The target is the type I-E CRISPR-associated protein Cse2/CasB from Pseudomonadota.

Target sequence: MLDATEPLAATTTPLHTPRSPYPALAAYIENASLGERAALARMSPDQPLRSHAMAALSRALLSAHVEIEHLTLSAWQRWALIAHGMALAGHDGKGRLGEQLARAEVAESRVNKLLTARADAFTQLLPRVLRLLVSKGVRPNWLELGPLVLQENSSNSAAITRAEHIRLGIAGAYFAQQSRDKK

Starting minibinder: SSDVLEEEIIEDAIEYMAAKFKIIFSKPGSKNFEEKLKKDIEDFSEFMEKNGKESVMKRFLKAFNS

Co-folded model of the target and the binder:
């Protein structure tokens, strides 16, 4: 089980917990050097982190005020997936993720697979879904997706509830947007 | 060694740009996507000048056409 350093505690306690690292992380990655962006984009969940990719990831996380000194290996892998996804697809915090998936015309079956996938299935499927968004010029909202990446496979009861809330919000926005598009 | 690390960095940049251009030329993007591409082209041009323009371009074209 991954023990993600999700800032969920920050939404319930005001002390020293960052509110949300995702906008700052995405902004750093968007403006990073070609070498750093390329290193992040070429990370793979099936491969160990290469030294220059780890350096790029560390600098990006520090710029977003994510504490990294005590991250577990699992937490590193989850943050690597988030940074990888941001390097691939960017970030748009102003739209709902479900709406973005619908506007990119991601098929219902693929959205359902993304929302039911767990662990390795999720980490393999997510970059493929992100590439569909990229092909349509649509950027995902990491305010929803980041916490999902960190919590989707947790055995902690509060994290399970939060992940389900995120999934329901994505599904609701997706089908609402599909309904609007068909009119 | 530093030669292996340097080559790994060069390969990453080449493959990243090739993949990005494949996406762009398969579907013309929004104005925001096009503006972002301008920066990427400028960064890649500078990268090529630093790392051997003719060699990097040849490898890029091979990756783009594969």
């Amino acid at each position: 089980m991954l023990d993600a350093t999700e800032p969920l505690a920050a939404t319930t306690t005001p002390l020293h917990t960052p509110r949300s690292p995702y906008p700052a992380l995405a902004a750093y990655i968007e403006n990073a050097s070609l070498g750093e962006r390329a290193a992040l984009a070429r990370m793979s969940p099936d491969q160990p982190l290469r030294s220059h990719a780890m350096a790029a990831l560390s600098r990006a996380l520090l710029s977003a005020h994510v504490e990294i000194e005590h991250l577990t290996l699992s937490a590193w892998q989850r943050w690597a997936l988030i940074a990888h996804g941001m390097a691939l697809a960017g970030h748009d915090g102003k739209g709902r993720l479900g709406e973005q998936l619908a506007r990119a015309e991601v098929a219902e079956s693929r959205v359902n697979k993304l929302l039911t996938a767990r662990a390795d299935a999720f980490t393999q499927l997510l970059p493929r879904v992100l590439r569909l968004l990229v092909s349509k010029g649509v950027r995902p909202n990491w305010l929803e997706l980041g916490p999902l990446v960190l919590q989707e496979n947790s055995s902690n009861s509060a994290a399970i509830t939060r992940a389900e809330h995120i999934r329901l919000g994505i599904a609701g926005a997706y089908f609402a947007q599909q309904s609007r598009d068909k009119k | 060694s530093s030669d292996v690390l340097e080559e790994e960095i060069i390969e990453d940049a080449i493959e990243y740009m090739a993949a990005k251009f494949k996406i762009i030329f398969s579907k013309p993007g929004s104005k925001n996507f096009e503006e972002k591409l301008k920066k990427d082209i400028e960064d890649f041009s500078e990268f090529m000048e630093k790392n051997g323009k003719e060699s990097v371009m040849k490898r890029f074209l091979k990756a783009f056409n594969s």

Every structure and effect described here comes from computational prediction, not measurement.

In the starting binder, Glu8 touches target His52, Asp12 engages target Ala38, Arg42, Arg50 and His52, and Asp40 and Asp43 pair with target Arg37. How would you characterise the impact of E8L/D12E/D40E/D43W on the bound state?

Prediction: The bound state is greatly destabilised, and no reliable pose emerges. Disturbed salt bridges are a plausible cause, though no single replacement can be blamed.

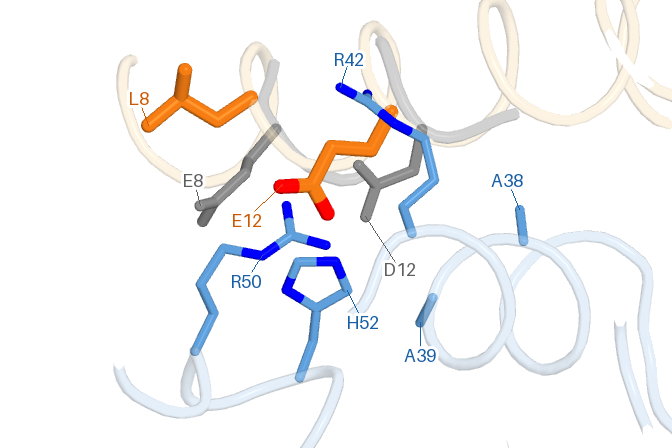
D12E and E8L overlaid on the parent's pose near target Arg42, Arg50 and His52, with old side chains gray, new ones orange and target residues blue. Only one of the repeated predictions is pictured each time, with dashes for its possible hydrogen bonds; only those that persist from model to model count as bonds in the text.

Binder Ala13 rests against target Leu34 and Asp40 pairs with target Arg37, while Ser26 and Lys31 lack steady contacts. Would you expect A13R/S26A/K31S/D40N to destabilise the complex?

Prediction: Yes, it is likely much less stable. The mutant cannot be placed with confidence, perhaps because arginine is too large for alanine's space.

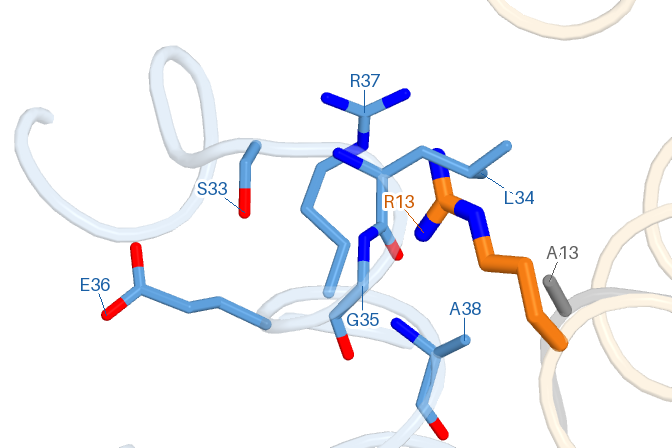
A13R overlaid on the parent's pose beside target Leu34, Gly35 and Ala38.

Binder Met17 also lies against target Leu34. Does M17E strengthen the binder's hold?

Prediction: No, predicted binding gets far weaker, with no dependable pose. Burying a carboxylate beside leucine probably costs hydration without supplying a charged partner.

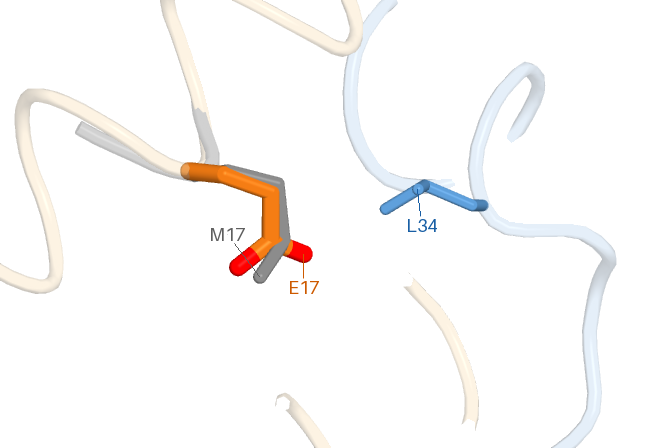
M17E beside target Leu34.

Lys36, on the binder's second helix, grazes target Arg139. What does K36V do to the bound state?

Prediction: The bound state is stabilised, and this mutant becomes the parent. Val36 settles against target Gly137, and binder Ile24 gains contact with target Val134. A compact, uncharged side chain may let this target loop approach without repulsion from its arginine.

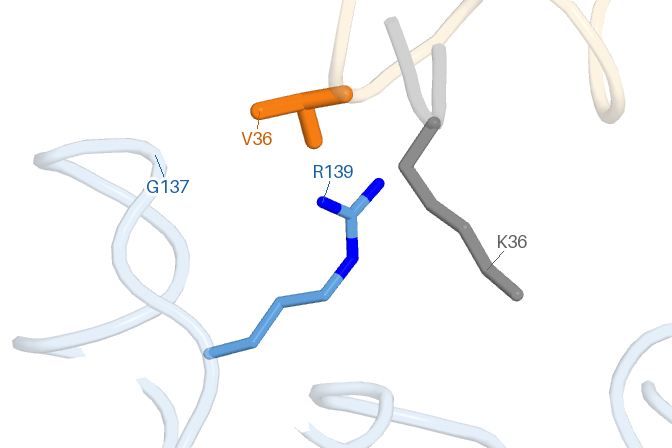
K36V near target Gly137 and Arg139, with the old binder overlaid on the new pose.

On the binder's first helix, Ala13 touches target Leu34 and Ala19 has no steady partner. Would you expect A13S/A19E to destabilise the complex?

Prediction: No, the complex is likely stabilised, and both replacements are kept. Ser13 preserves the contact, while Glu19 forms a salt bridge with target Arg131. That pairing could explain the gain, but neither replacement is tested alone.

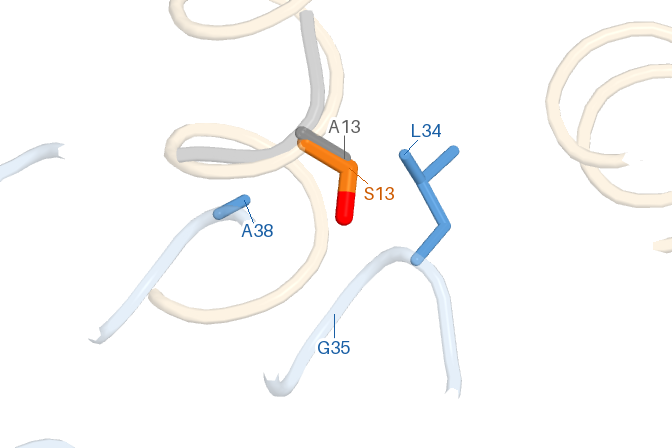
A13S beside target Leu34, Gly35 and Ala38.

The parent's Glu8 leans on target His52, and its Glu19 pairs with target Arg131. Does E8K/E19R tighten the binder's grip?

Prediction: No, modelled binding is much weaker. Lys8 still meets the histidine, but Arg19 loses the salt bridge and only brushes target Ala41 and His84. Binder Ile9 and Glu15 also lose their packing. Added positive charge probably suits this arginine-rich surface poorly.

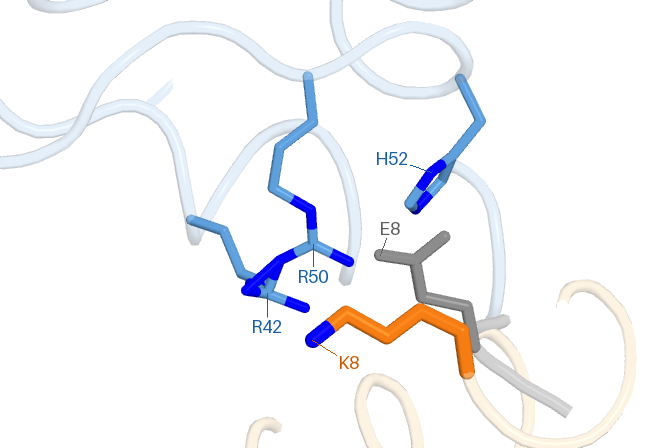
E8K near target Arg42, Arg50 and His52.

Binder Glu15 touches target Arg42, Val36 meets target Gly137, Lys39 sits near the like-charged target Arg37, and Asn32 has no steady contact. How does E15P/N32S/V36E/K39I affect the bound state?

Prediction: It is strongly destabilised, leaving no trustworthy pose. Proline may disrupt the first helix, and glutamate may fit badly at position 36, but their effects cannot be separated.

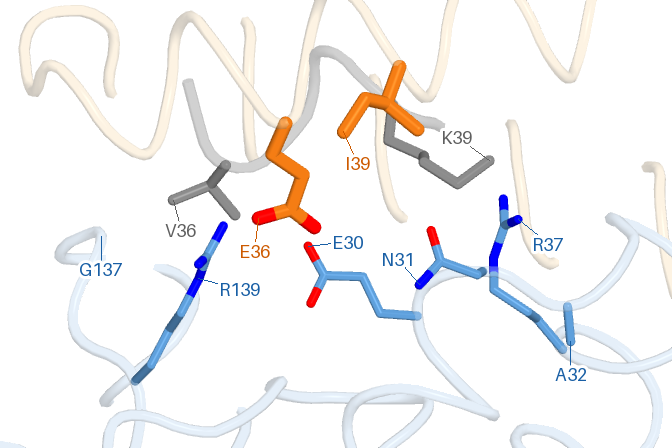
K39I and V36E near target Glu30, Arg37, Gly137 and Arg139.

Binder Tyr16 covers target Leu34, Ala38 and Ala41 and hydrogen-bonds to the backbone of target Ala87. Binder Ile23 lies against target Arg131, Val134 and Ser135, Glu8 touches target His52, and Asp43 pairs with target Arg37. Would you expect E8T/Y16F/I23V/D43S to destabilise the complex?

Prediction: Yes, likely by a large margin. Phe16 keeps the packing but lacks the hydrogen-bonding hydroxyl, Val23 no longer reaches target Arg131, and Thr8 only skims the surface. Ser43 trades a salt bridge for a hydrogen bond. Several modest losses probably add up.

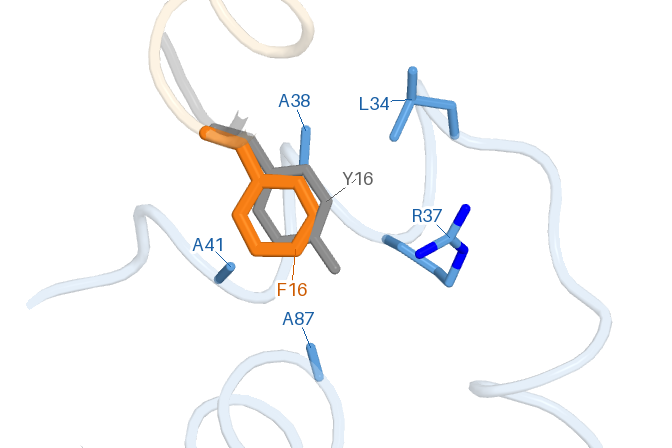
Y16F among target Leu34, Ala38, Ala41 and Ala87.

The parent retains Ile23 against target Arg131, Val134 and Ser135. Does I23E strengthen its hold?

Prediction: No, binding is expected to fall sharply. Glu23 hardly reaches those residues, and both the binder's Tyr16 hydrogen bond and its Glu19 salt bridge disappear. Despite the arginine, this patch seems to need nonpolar packing, which may also hold neighbouring contacts in place.

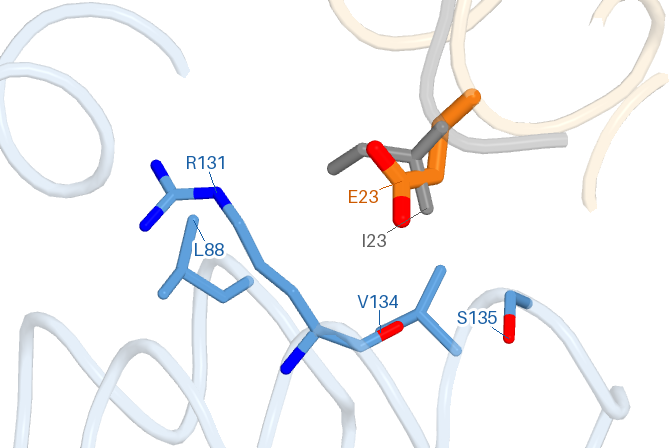
I23E near target Leu88, Arg131, Val134 and Ser135.

Binder Ser13 sits against target Leu34. How would you characterise the impact of S13R on the bound state?

Prediction: The bound state is severely destabilised, and no convincing pose remains. Here arginine alone does the damage, suggesting that only a small side chain fits so close to the target helix.

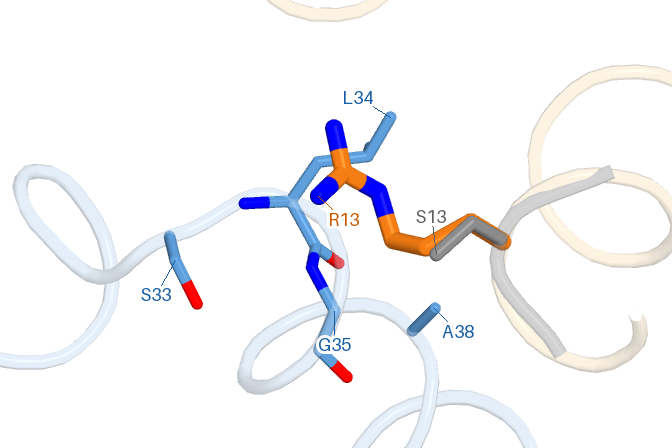
S13R overlaid on the parent's pose beside target Leu34, Gly35 and Ala38.

Binder Leu5 and Ile9 touch target His52, Asp12 bridges target Arg42 and Arg50, and Val36 meets target Gly137. Would you expect L5Q/I9V/D12E/V36I to destabilise the complex?

Prediction: Yes, the complex is likely destabilised. Gln5 and Val9 make only glancing contacts, while Ile36 keeps valine's partner. Glu12 holds target Arg42 and His52 but loses Arg50 and Ala38. Thinner packing and the longer acid's altered reach may outweigh a new salt bridge from binder Glu15 to target Arg42.

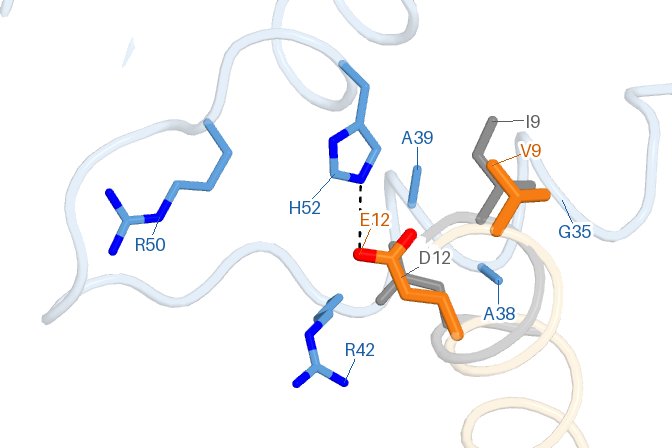
D12E and I9V near target Gly35, Arg42, Arg50 and His52.

The parent's Leu5 and Ile9 rest on target His52, Ile24 touches target Val134, and Ser26 has no steady partner. Does L5M/I9Y/I24M/S26E strengthen the binder's hold?

Prediction: Yes, computed binding strengthens, and this mutant becomes the parent. Tyr9 spreads across target Gly35, Glu36, Ala39 and His52, hydrogen-bonding to the target's Arg59 and His52 backbone. Met5 keeps the histidine contact, Met24 meets target Ser135, and Glu26 pairs with target Arg131. Binder Ser13 gains a hydrogen bond to the backbone of target Gly35, while Met17 leaves target Leu34. Broader packing and new polar contacts plausibly share the credit.

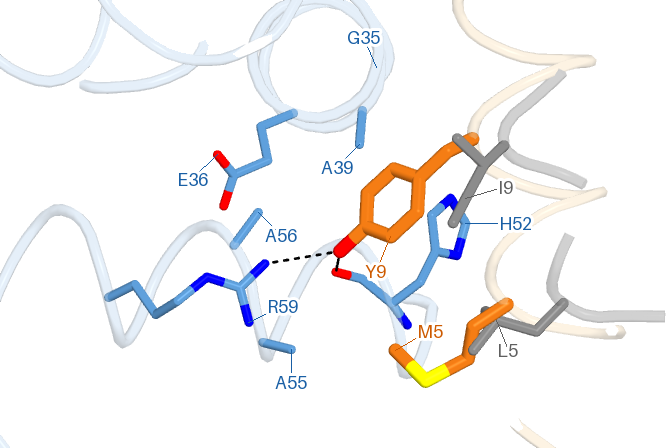
I9Y and L5M near target Gly35, Glu36, Ala39, His52 and Arg59.

In this parent, Val36 still rests on target Gly137. What does the reversion V36K do to the bound state?

Prediction: It is greatly destabilised. Lys36 merely grazes target Arg139, and binder Ile23, Met24 and Lys39 lose contact with target Arg131, Ser135 and Glu30, respectively. A long, charged side chain here seems to loosen the surrounding interface.

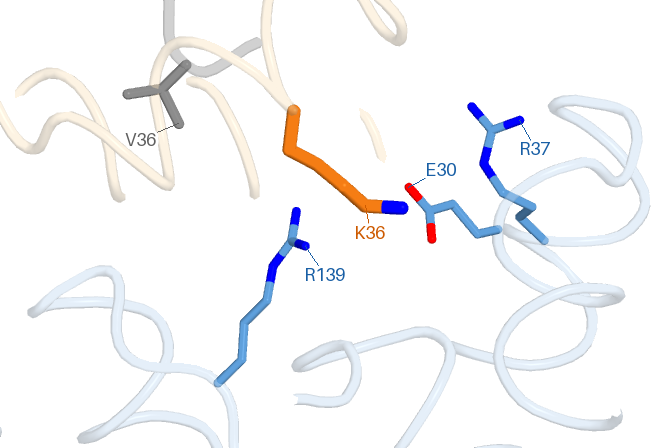
V36K near target Glu30, Arg37 and Arg139, with the old binder overlaid on the new pose.

Binder Glu15 touches target Arg42, Tyr16 spans target Leu34, Ala38, Ala41 and Ala87, and Glu19 and Ile23 both engage target Arg131. Would you expect E15S/Y16L/E19D/I23V to destabilise the complex?

Prediction: Yes, it is likely far less stable. Ser15 keeps its contact, but Leu16 reaches only target Ala38 and Ala41, and Asp19 and Val23 have no lasting partners. Preserving charge or hydrophobicity is apparently insufficient when the side chains become too short.

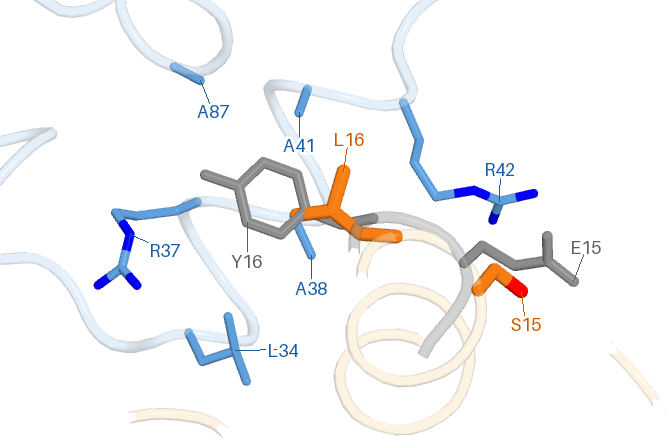
Y16L and E15S near target Leu34, Ala38, Ala41, Arg42 and Ala87.

Binder Asp12 pairs with target Arg42 and Arg50, Ser13 meets target Leu34 and Gly35, Glu19 pairs with target Arg131, and Lys39 touches target Glu30. Does D12R/S13K/E19R/K39A tighten the binder's grip?

Prediction: No, predicted binding is far weaker, and the pose becomes uncertain. Arginines would face arginines where salt bridges stood, and lysine probably crowds position 13.

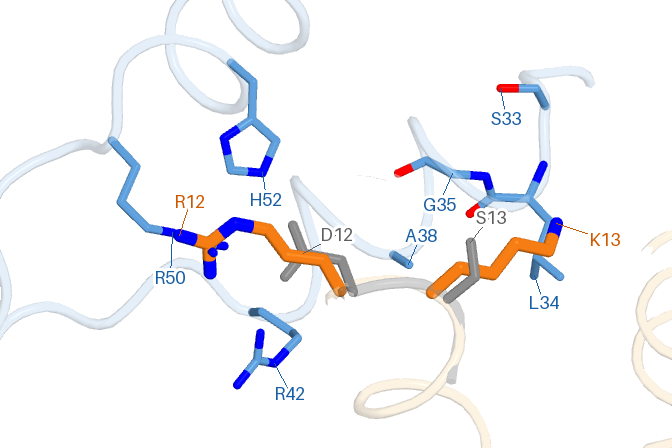
D12R and S13K overlaid on the parent's pose near target Leu34, Gly35, Arg42 and Arg50.

Binder Ile23 contacts target Arg131, Val134 and Ser135, while Val36 contacts target Gly137. How would you characterise the impact of I23D/V36K on the bound state?

Prediction: The bound state is heavily destabilised. Neither new residue finds a steady partner. Binder Met17 regains target Leu34, but Glu19 loses its salt bridge, and binder Tyr16 and Lys20 lose hydrogen bonds to the target backbone. Charge appears unwelcome at both sites, consistent with the single replacements I23E and V36K.

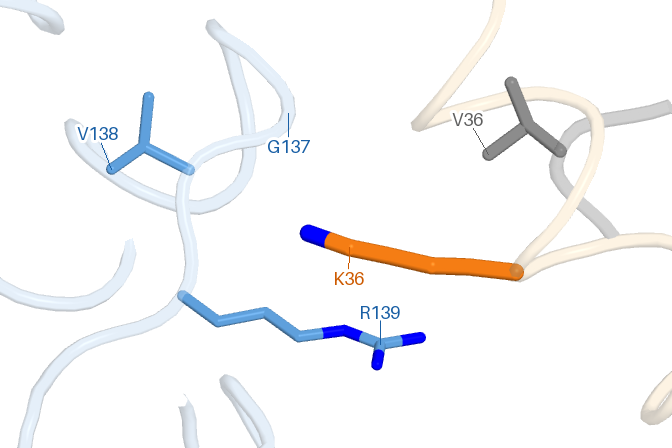
V36K near target Gly137, Val138 and Arg139, with the old binder overlaid on the new pose.

The best design carries L5M/I9Y/A13S/A19E/I24M/S26E/K36V and is predicted to bind far better than the start, with a confidently modelled interface.

Final sequence: SSDVMEEEYIEDSIEYMAEKFKIMFEKPGSKNFEEVLKKDIEDFSEFMEKNGKESVMKRFLKAFNS

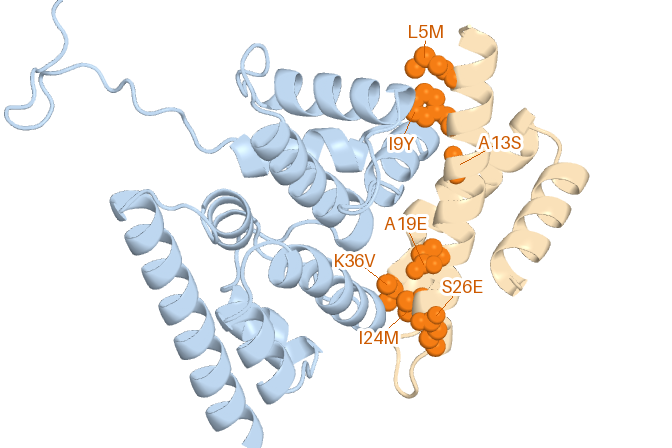
The final complex, with the target pale blue, the binder pale orange and side chains that differ from the start as orange spheres.

The predictions favour a binder that meets this target's arginines with acids: Asp12 for target Arg42 and Arg50, Glu19 and Glu26 for target Arg131, and Asp40 and Asp43 for target Arg37. They also favour tyrosines at binder positions 9 and 16, combining broad packing with hydrogen bonds, although these preferences rest on mutants with several replacements.

Single replacements support a small residue at binder position 13 and nonpolar ones at 17, 23 and 36. Binder Phe44 and Phe47 cover target Leu34 but are never varied. The predictions argue against long basic side chains at 13, acids at 17 or 23, lysine at 36, reversing the charges that face the target's arginines, and shortening several contact residues along the first helix at once.